# Refining a nanobody against an Alcanivorax antitoxin

The surface this nanobody covered was built from short helices and the loops beside them, with hydrophobic side chains lying among charged ones. It belongs to an MbcA/ParS/Xre antitoxin family protein from Alcanivorax, and the sequence may represent just one domain. None of these binders was made or assayed, so every structure and binding effect is a prediction.

Target sequence: MKSTDQNDSALFKHLLAKASPLFSGDEAQTKRWLLTPLDILGGQAPYERAQNEEGLKEVQDLIGRLLHGVFS

Starting nanobody: QVQLVESGGGLVQVGGSLRLSCVVSGSVSDSYLLGWYRQAPGKRREMVADIFRTGSTKYAGSVKGRFTISRDNAKKTSYLQMNNVKPEDTGVYYCRLLEEDDYWGQGTQVTVSS

Predicted starting complex, target first:
């Protein structure tokens, strides 16, 4: 484990930081979103999808699009 | 208040099998992540396996091919099937539930003997 919070993966912490602005910094809502299956991700949660390089890129792109208002 | 109760730990011989269970009680969302972690004396707690609500799984390299995590969403229960156990699998095994909050069980001891 690479985290100072030894129970959370580096990936989970990275996604928390990147997605946090979607919820005005609300950590609880951000965590909920990362763990919620989404149709746009084929029924997988963002954290679930991000477990490989291709999925991580998809999730990062999704966050970027949502931050810029492309999807609601 | 969410509670996690582990069971199934005990003494097992090298090469043997053991099945751990974790029952979740209380009000939790349907989007939660269930996992199993372990801690040997003097070592950090380490991830063993995670299972998403969809059934997708992730394993530590040291247990791939030997351990299987599964879940029964109707029973709010996760299982860890431990096969071909090794001495390094000895430790306290903790059930984890991750959602908005992070919940842990009290742990169940697994001891692998030769």
């Amino acid at each position: 484990m690479k985290s100072t919070d030894q129970n959370d993966s580096a990936l989970f912490k990275h996604l928390l930081a990147k997605a946090s602005p979607l919820f005005s910094g609300d950590e609880a809502q951000t965590k909920r979103w990362l763990l919620t299956p989404l149709d746009i991700l084929g029924g997988q949660a963002p954290y679930e999808r991000a477990q490989n390089e291709e999925g991580l890129k998809e999730v990062q792109d999704l966050i970027g699009r949502l931050l810029h208002g492309v999807f609601s | 208040q969410v509670q996690l109760v582990e069971s199934g730990g005990g003494l097992v011989q090298v090469g043997g099998s053991l099945r751990l269970s974790c029952v979740v009680s209380g009000s939790v969302s349907d989007s939660y992540l269930l996992g199993w972690y372990r801690q040997a004396p003097g070592k950090r707690r380490e991830m063993v396996a995670d299972i998403f609500r969809t059934g997708s799984t992730k394993y530590a390299g040291s247990v791939k091919g030997r351990f299987t995590i599964s879940r029964d969403n109707a029973k709010k229960t996760s299982y860890l099937q431990m096969n071909n156990v090794k001495p390094e699998d000895t430790g306290v095994y903790y059930c984890r539930l991750l959602e908005e909050d992070d919940y842990w069980g009290q742990g169940t001891q697994v001891t692998v003997s030769s």

Residues are numbered sequentially along each chain, without an antibody numbering scheme.

In the starting model, the binder's Leu33 in CDR1 lay against target Leu35 and Tyr47. CDR2 met target Tyr47, Glu48 and Gln51, while CDR3 reached Asp8, Phe12, Ala28 and Arg32. Each variant was made from the best design so far and compared with it, and all changes are the binder's.

## The rim of CDR1 and the charged contacts

The first variant combined S31E and E100D, and computed binding went down sharply. Binder Ser31 had grazed target Leu35, Thr36 and Pro37, while Glu100 had formed a salt bridge with target Arg32. The variant could not be placed reliably, but a charge beside that largely nonpolar stretch may have been costly.

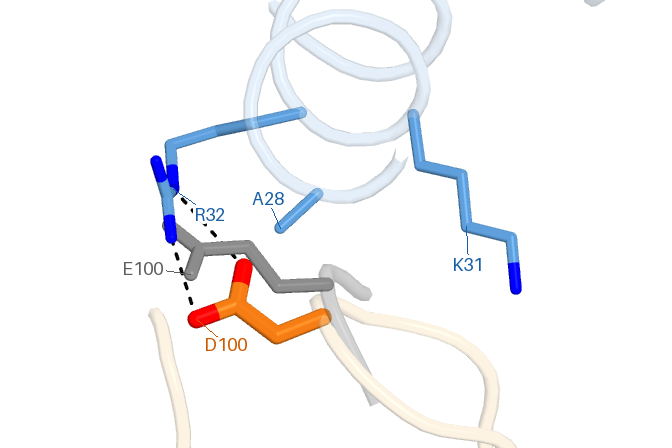
E100D beside target Ala28, Lys31 and Arg32, with the old side chain gray, the new one orange and target residues blue. The close-ups each come from a single predicted structure, whose polar contacts are dashed; some don't hold up in repeat predictions, and the text doesn't count them.

Together, S31T, T54N, R96T and E100P were predicted to destabilize the complex greatly. No dependable binding mode emerged. Threonine and proline are uncharged, so neither the binder's salt bridge from position 96 to target Asp8 nor that from 100 to Arg32 could have survived.

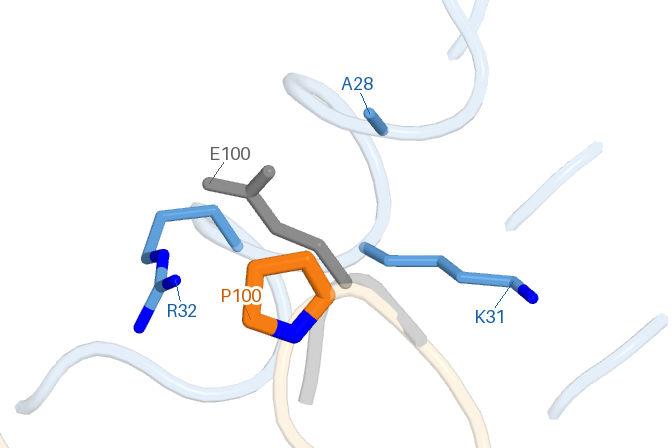
E100P, overlaid on the earlier pose, near target Ala28, Lys31 and Arg32.

With T54H and R96H, the modelled interaction became much weaker. Binder Thr54 had hydrogen-bonded to target Glu48, and Arg96 had paired with target Asp8. Histidine is bulkier than threonine and shorter and less often charged than arginine, so either contact may have suffered, though the new geometry was uncertain.

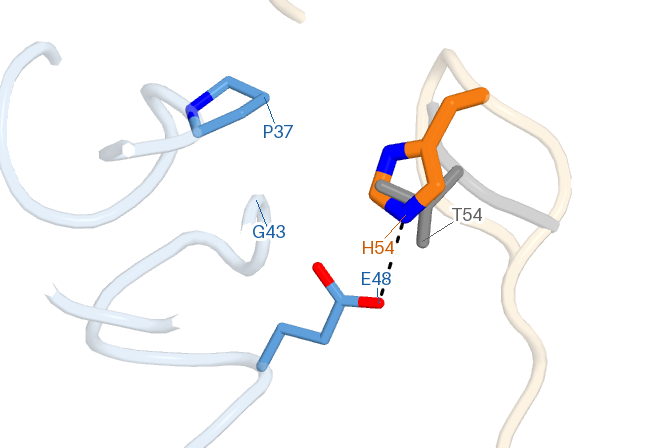
T54H with target Pro37, Gly43 and Glu48.

Pairing S31A with E100D lowered computed binding. Binder Ala31 nestled against target Leu35 and Thr36, and Asp100 kept the salt bridge to Arg32, but binder Tyr37 lost its hydrogen bond to the backbone of target Asn7. The first variant differed only in having glutamate at 31 and fell further, suggesting that alanine was the easier fit there.

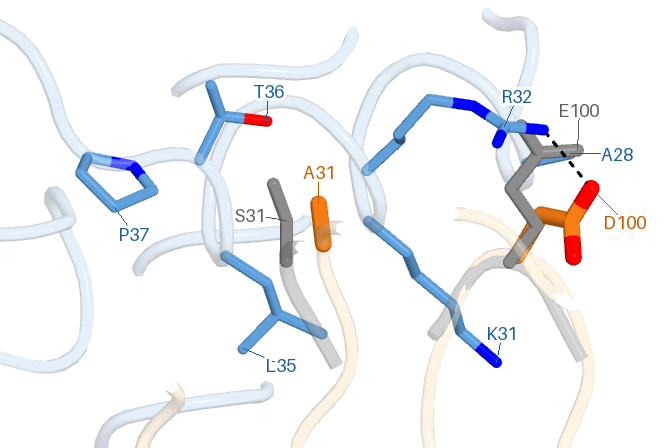
S31A and E100D with target Ala28, Lys31, Arg32, Leu35, Thr36 and Pro37.

Next came S29L, T54F, S56N and R96K, and the modelled interaction weakened greatly. The hydroxyls of binder Thr54 and Ser56 had suited the carboxylate of target Glu48. Phenylalanine cannot donate such a hydrogen bond and asparagine has a different reach, but without a trustworthy placement the cause remained open.

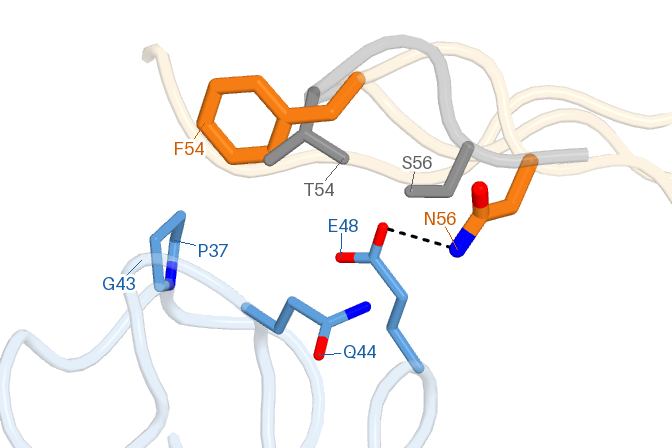
T54F and S56N near target Pro37, Gly43, Gln44 and Glu48.

## Around target Arg32

The set K58R, E99H, E100D and D102V was predicted to stabilize the complex greatly. Binder Lys58 had hydrogen-bonded to target Gln51; arginine, with its broad, flat tip, kept that bond while also leaning on Tyr47 and hydrogen-bonding to it. Binder Glu99 had only skimmed target Lys31 and Leu35, whereas His99 rested against Arg32, to which Asp100 held the salt bridge.

Binder Val102 also removed a negative charge from beside target Asp8, plausibly easing repulsion. No change could be credited alone, and all four were carried forward in the new best design so far.

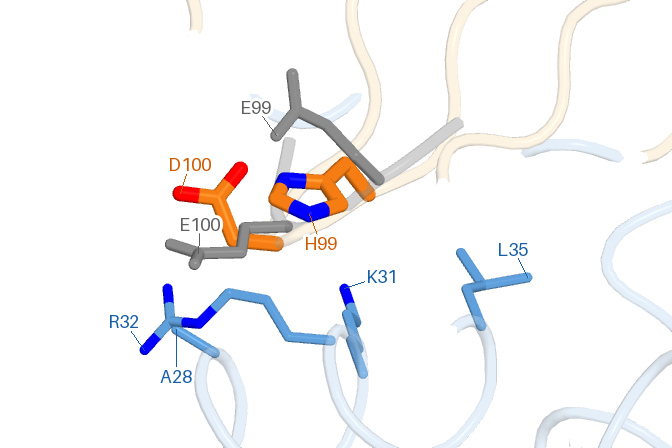
E99H and E100D beside target Ala28, Lys31, Arg32 and Leu35.

Computed binding went down with S31N and D100V. Binder Asn31 stayed as peripheral as serine had been. Val100 still lay against target Ala28 and Arg32 and gained a backbone hydrogen bond to Lys31, but the salt bridge was gone. The binder shifted, bringing its Arg58 against target Gln51 and parting His99 from Arg32, and the gains apparently did not cover the losses.

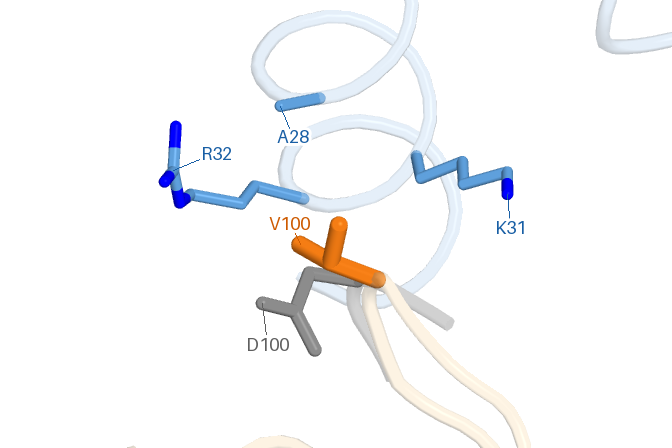
D100V with target Ala28, Lys31 and Arg32.

## The Tyr47 helix and the hydrophobic patch

A variant carrying S31Y, F52W, T54A and S56G had a far weaker modelled interaction and no well-defined position on the target. Binder Phe52 had lain against target Tyr47 and Glu48. Tryptophan may have crowded that spot, while alanine and glycine removed the hydroxyls that had bonded to Glu48.

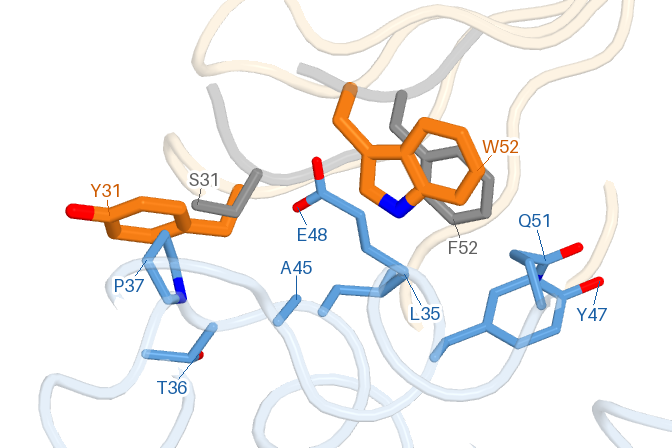
S31Y and F52W near target Leu35, Thr36, Pro37, Tyr47, Glu48 and Gln51.

F52N, R58V, L98W and V102D sent computed binding steeply down. The arrangement was unresolved, leaving several possible causes. The binder gave up the ring and the arginine that had met target Tyr47, enlarged the leucine that had fitted against Phe12 and Leu35, and restored the acid that had once sat near Asp8.

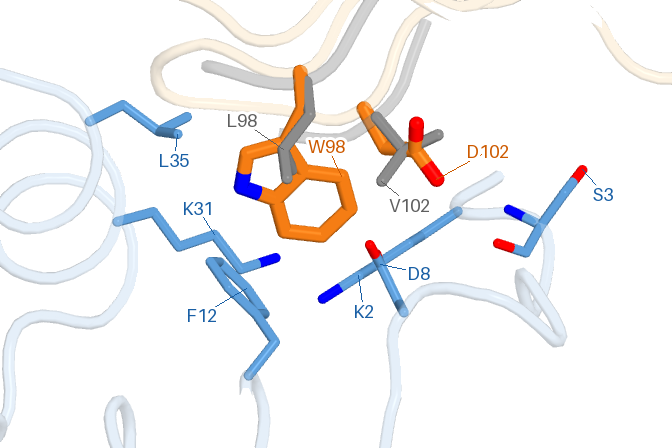
L98W and V102D, superposed on the earlier pose, with target Lys2, Ser3, Asp8, Phe12, Lys31 and Leu35.

The pair L33A and D101N was predicted to destabilize the complex severely, and no reliable placement was found. In the best design so far, binder Leu33 only brushed target Leu35 and Tyr47, and Asp101 only brushed Lys31. Such light contacts did not explain the size of the loss; either residue may have helped shape its loop.

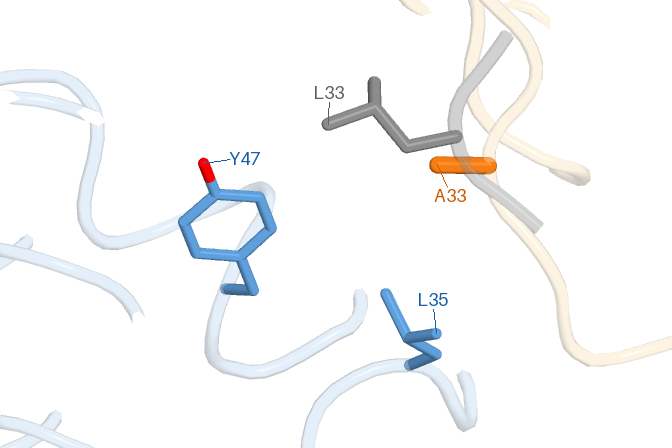
L33A beside target Leu35 and Tyr47.

After F52E, R58S, R96K and D101F, the modelled interaction was much weaker. The binding geometry was unclear, but binder Glu52 would have put an acid next to target Glu48, and Ser58 was probably too short to replace arginine's bonds to Tyr47 and Gln51.

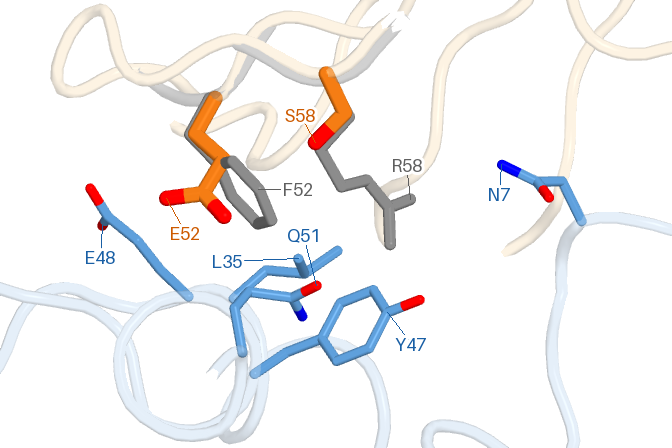
F52E and R58S, laid onto the earlier pose, near target Asn7, Leu35, Tyr47, Glu48 and Gln51.

Combining L33I, F52K, L98D and D101E also cut computed binding heavily, with no convincing fit. Charges replaced binder Phe52 and Leu98, which had covered target Tyr47, Phe12 and Leu35. Burying a charge against such side chains means shedding its water, a possible reason for the loss.

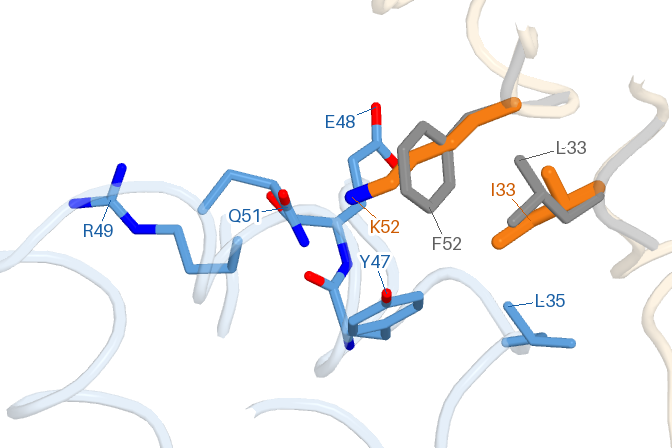
L33I and F52K, overlaid on the earlier pose, with target Leu35, Tyr47, Glu48, Arg49 and Gln51.

F52N and R58N together were predicted to leave the complex far less stable. Both original binder residues had leaned on target Tyr47, and small amides offer little surface to an aromatic ring. Although the variant's placement was uncertain, the result suggested that at least one of these long or flat side chains mattered.

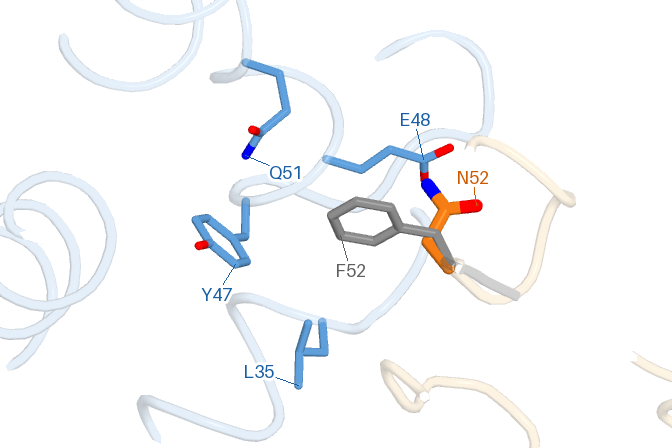
F52N, superposed on the earlier pose, near target Leu35, Tyr47, Glu48 and Gln51.

With T54Y and D100W, computed binding dropped a long way, and the binder found no dependable seat. Large rings replaced the compact binder residues that had hydrogen-bonded to target Glu48 and paired with Arg32. Crowding and the loss of the acid were both plausible causes.

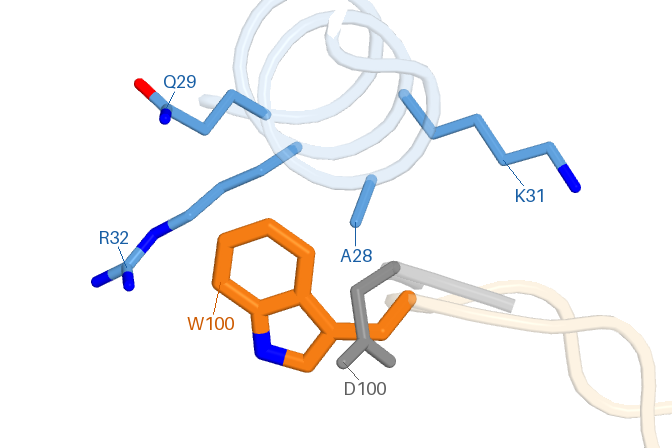
D100W with target Ala28, Gln29, Lys31 and Arg32.

The modelled interaction weakened greatly under L33W, F52V, T54Q and D100E. Glutamate at binder position 100 had reached target Arg32 in the starting design, so the reshaped surface facing Tyr47 and Glu48 seemed the likelier cause, though no reliable structure confirmed it.

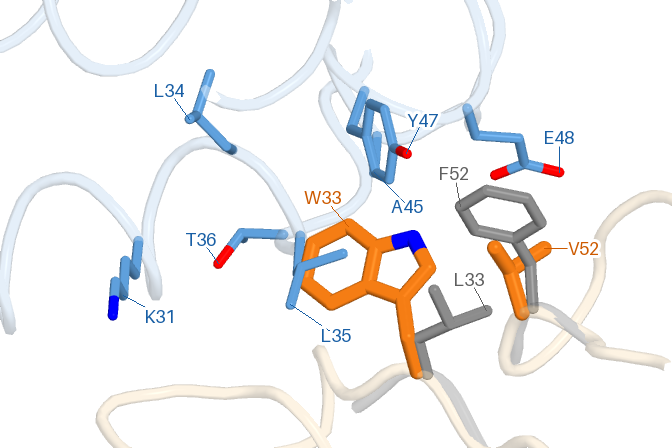
L33W and F52V, laid onto the earlier pose, near target Lys31, Leu34, Leu35, Thr36, Tyr47 and Glu48.

## CDR1 and the neighboring loops

V28I and L34M raised computed binding. Neither binder position touched the target consistently before or after, so the contacts offered no explanation; an effect on how CDR1 was supported was one possibility. Both changes were kept, making this the best design so far.

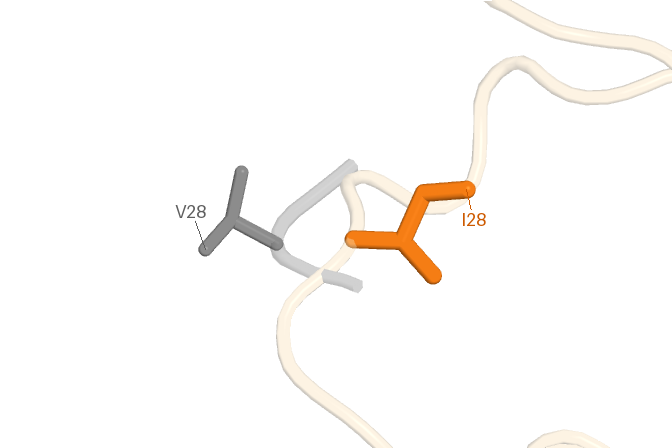
V28I, with no target residue close enough to be drawn.

Introducing F52Y, S56I, L98R and D101T was predicted to destabilize the complex strongly. The variant's position was poorly defined. Binder Ile56 lacked the hydroxyl that had bonded to target Glu48, and Arg98 would have brought a charge to Phe12 and Leu35. Whether tyrosine alone would have been tolerated at 52 remained unknown.

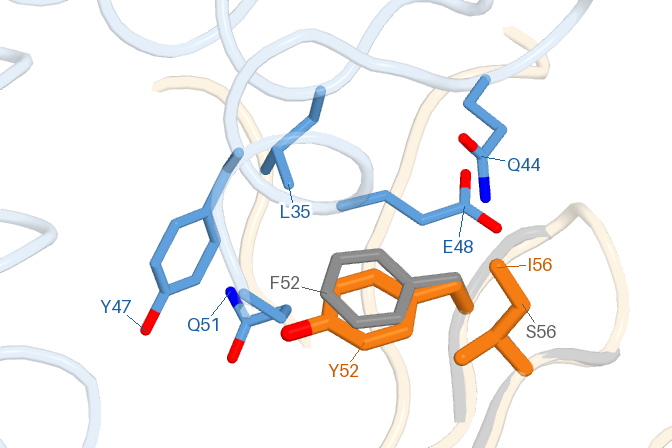
F52Y and S56I, overlaid on the earlier pose, with target Leu35, Gln44, Tyr47, Glu48 and Gln51.

R58K and H99E, which restored the starting residues at those positions, made the modelled interaction weaker. Binder Lys58 kept the hydrogen bond to target Gln51 but lost Tyr47, and Glu99 only grazed Lys31, Arg32 and Leu35. Binder Trp104 came to rest on target Asn7, apparently without compensating. This supported Arg58 and His99 as a useful pair, without separating their effects.

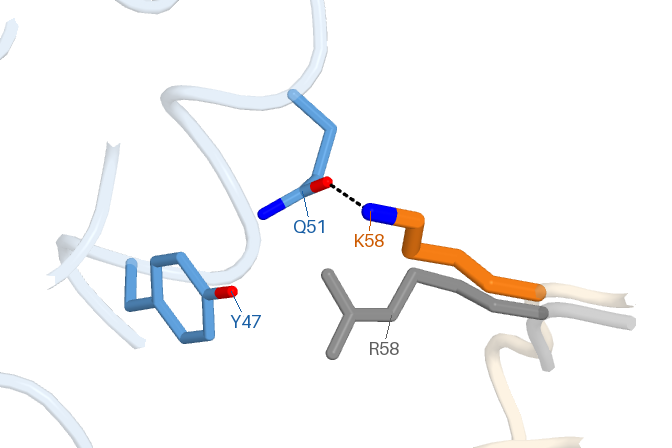
R58K beside target Tyr47 and Gln51.

## The interface as a whole

The best design overall carried V28I, L34M, K58R, E99H, E100D and D102V. Its computed binding was far stronger than that of the start, and its interface was predicted with moderate confidence.

Final nanobody: QVQLVESGGGLVQVGGSLRLSCVVSGSISDSYLMGWYRQAPGKRREMVADIFRTGSTRYAGSVKGRFTISRDNAKKTSYLQMNNVKPEDTGVYYCRLLHDDVYWGQGTQVTVSS

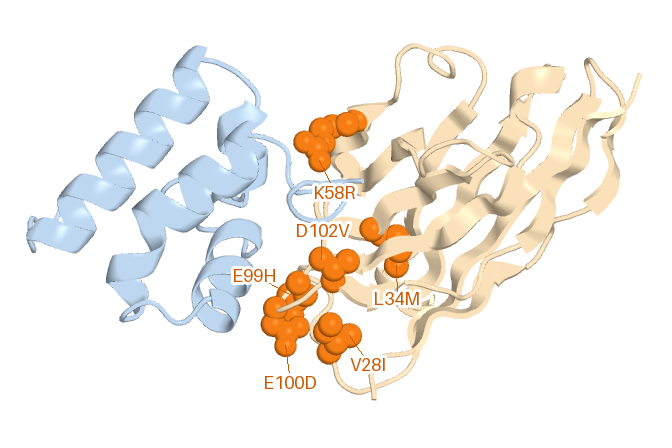
The final complex, with the target pale blue, the binder pale orange and side chains that differ from the start as orange spheres.

Around target Tyr47, the predictions favored leucine at binder position 33, phenylalanine at 52, and arginine at 58, which also hydrogen-bonded to Gln51. Target Glu48 was served by the small hydroxyl side chains of binder Thr54 and Ser56.

In CDR3, they favored hydrophobic Leu98 against target Phe12 and Leu35, with His99 and an acid at 100 against Arg32. Binder Arg96 supplied a positive charge for the target's acidic N-terminal segment, pairing with Asp8 at the start and Asp5 in the final model. Neutral Val102 avoided a like charge near Asp8.

The predictions argued against charges on the hydrophobic contacts, an acid at binder position 31, bulky residues at 54, and giving up either salt bridge. Because every variant bundled changes, most of these preferences remained inferences about individual positions.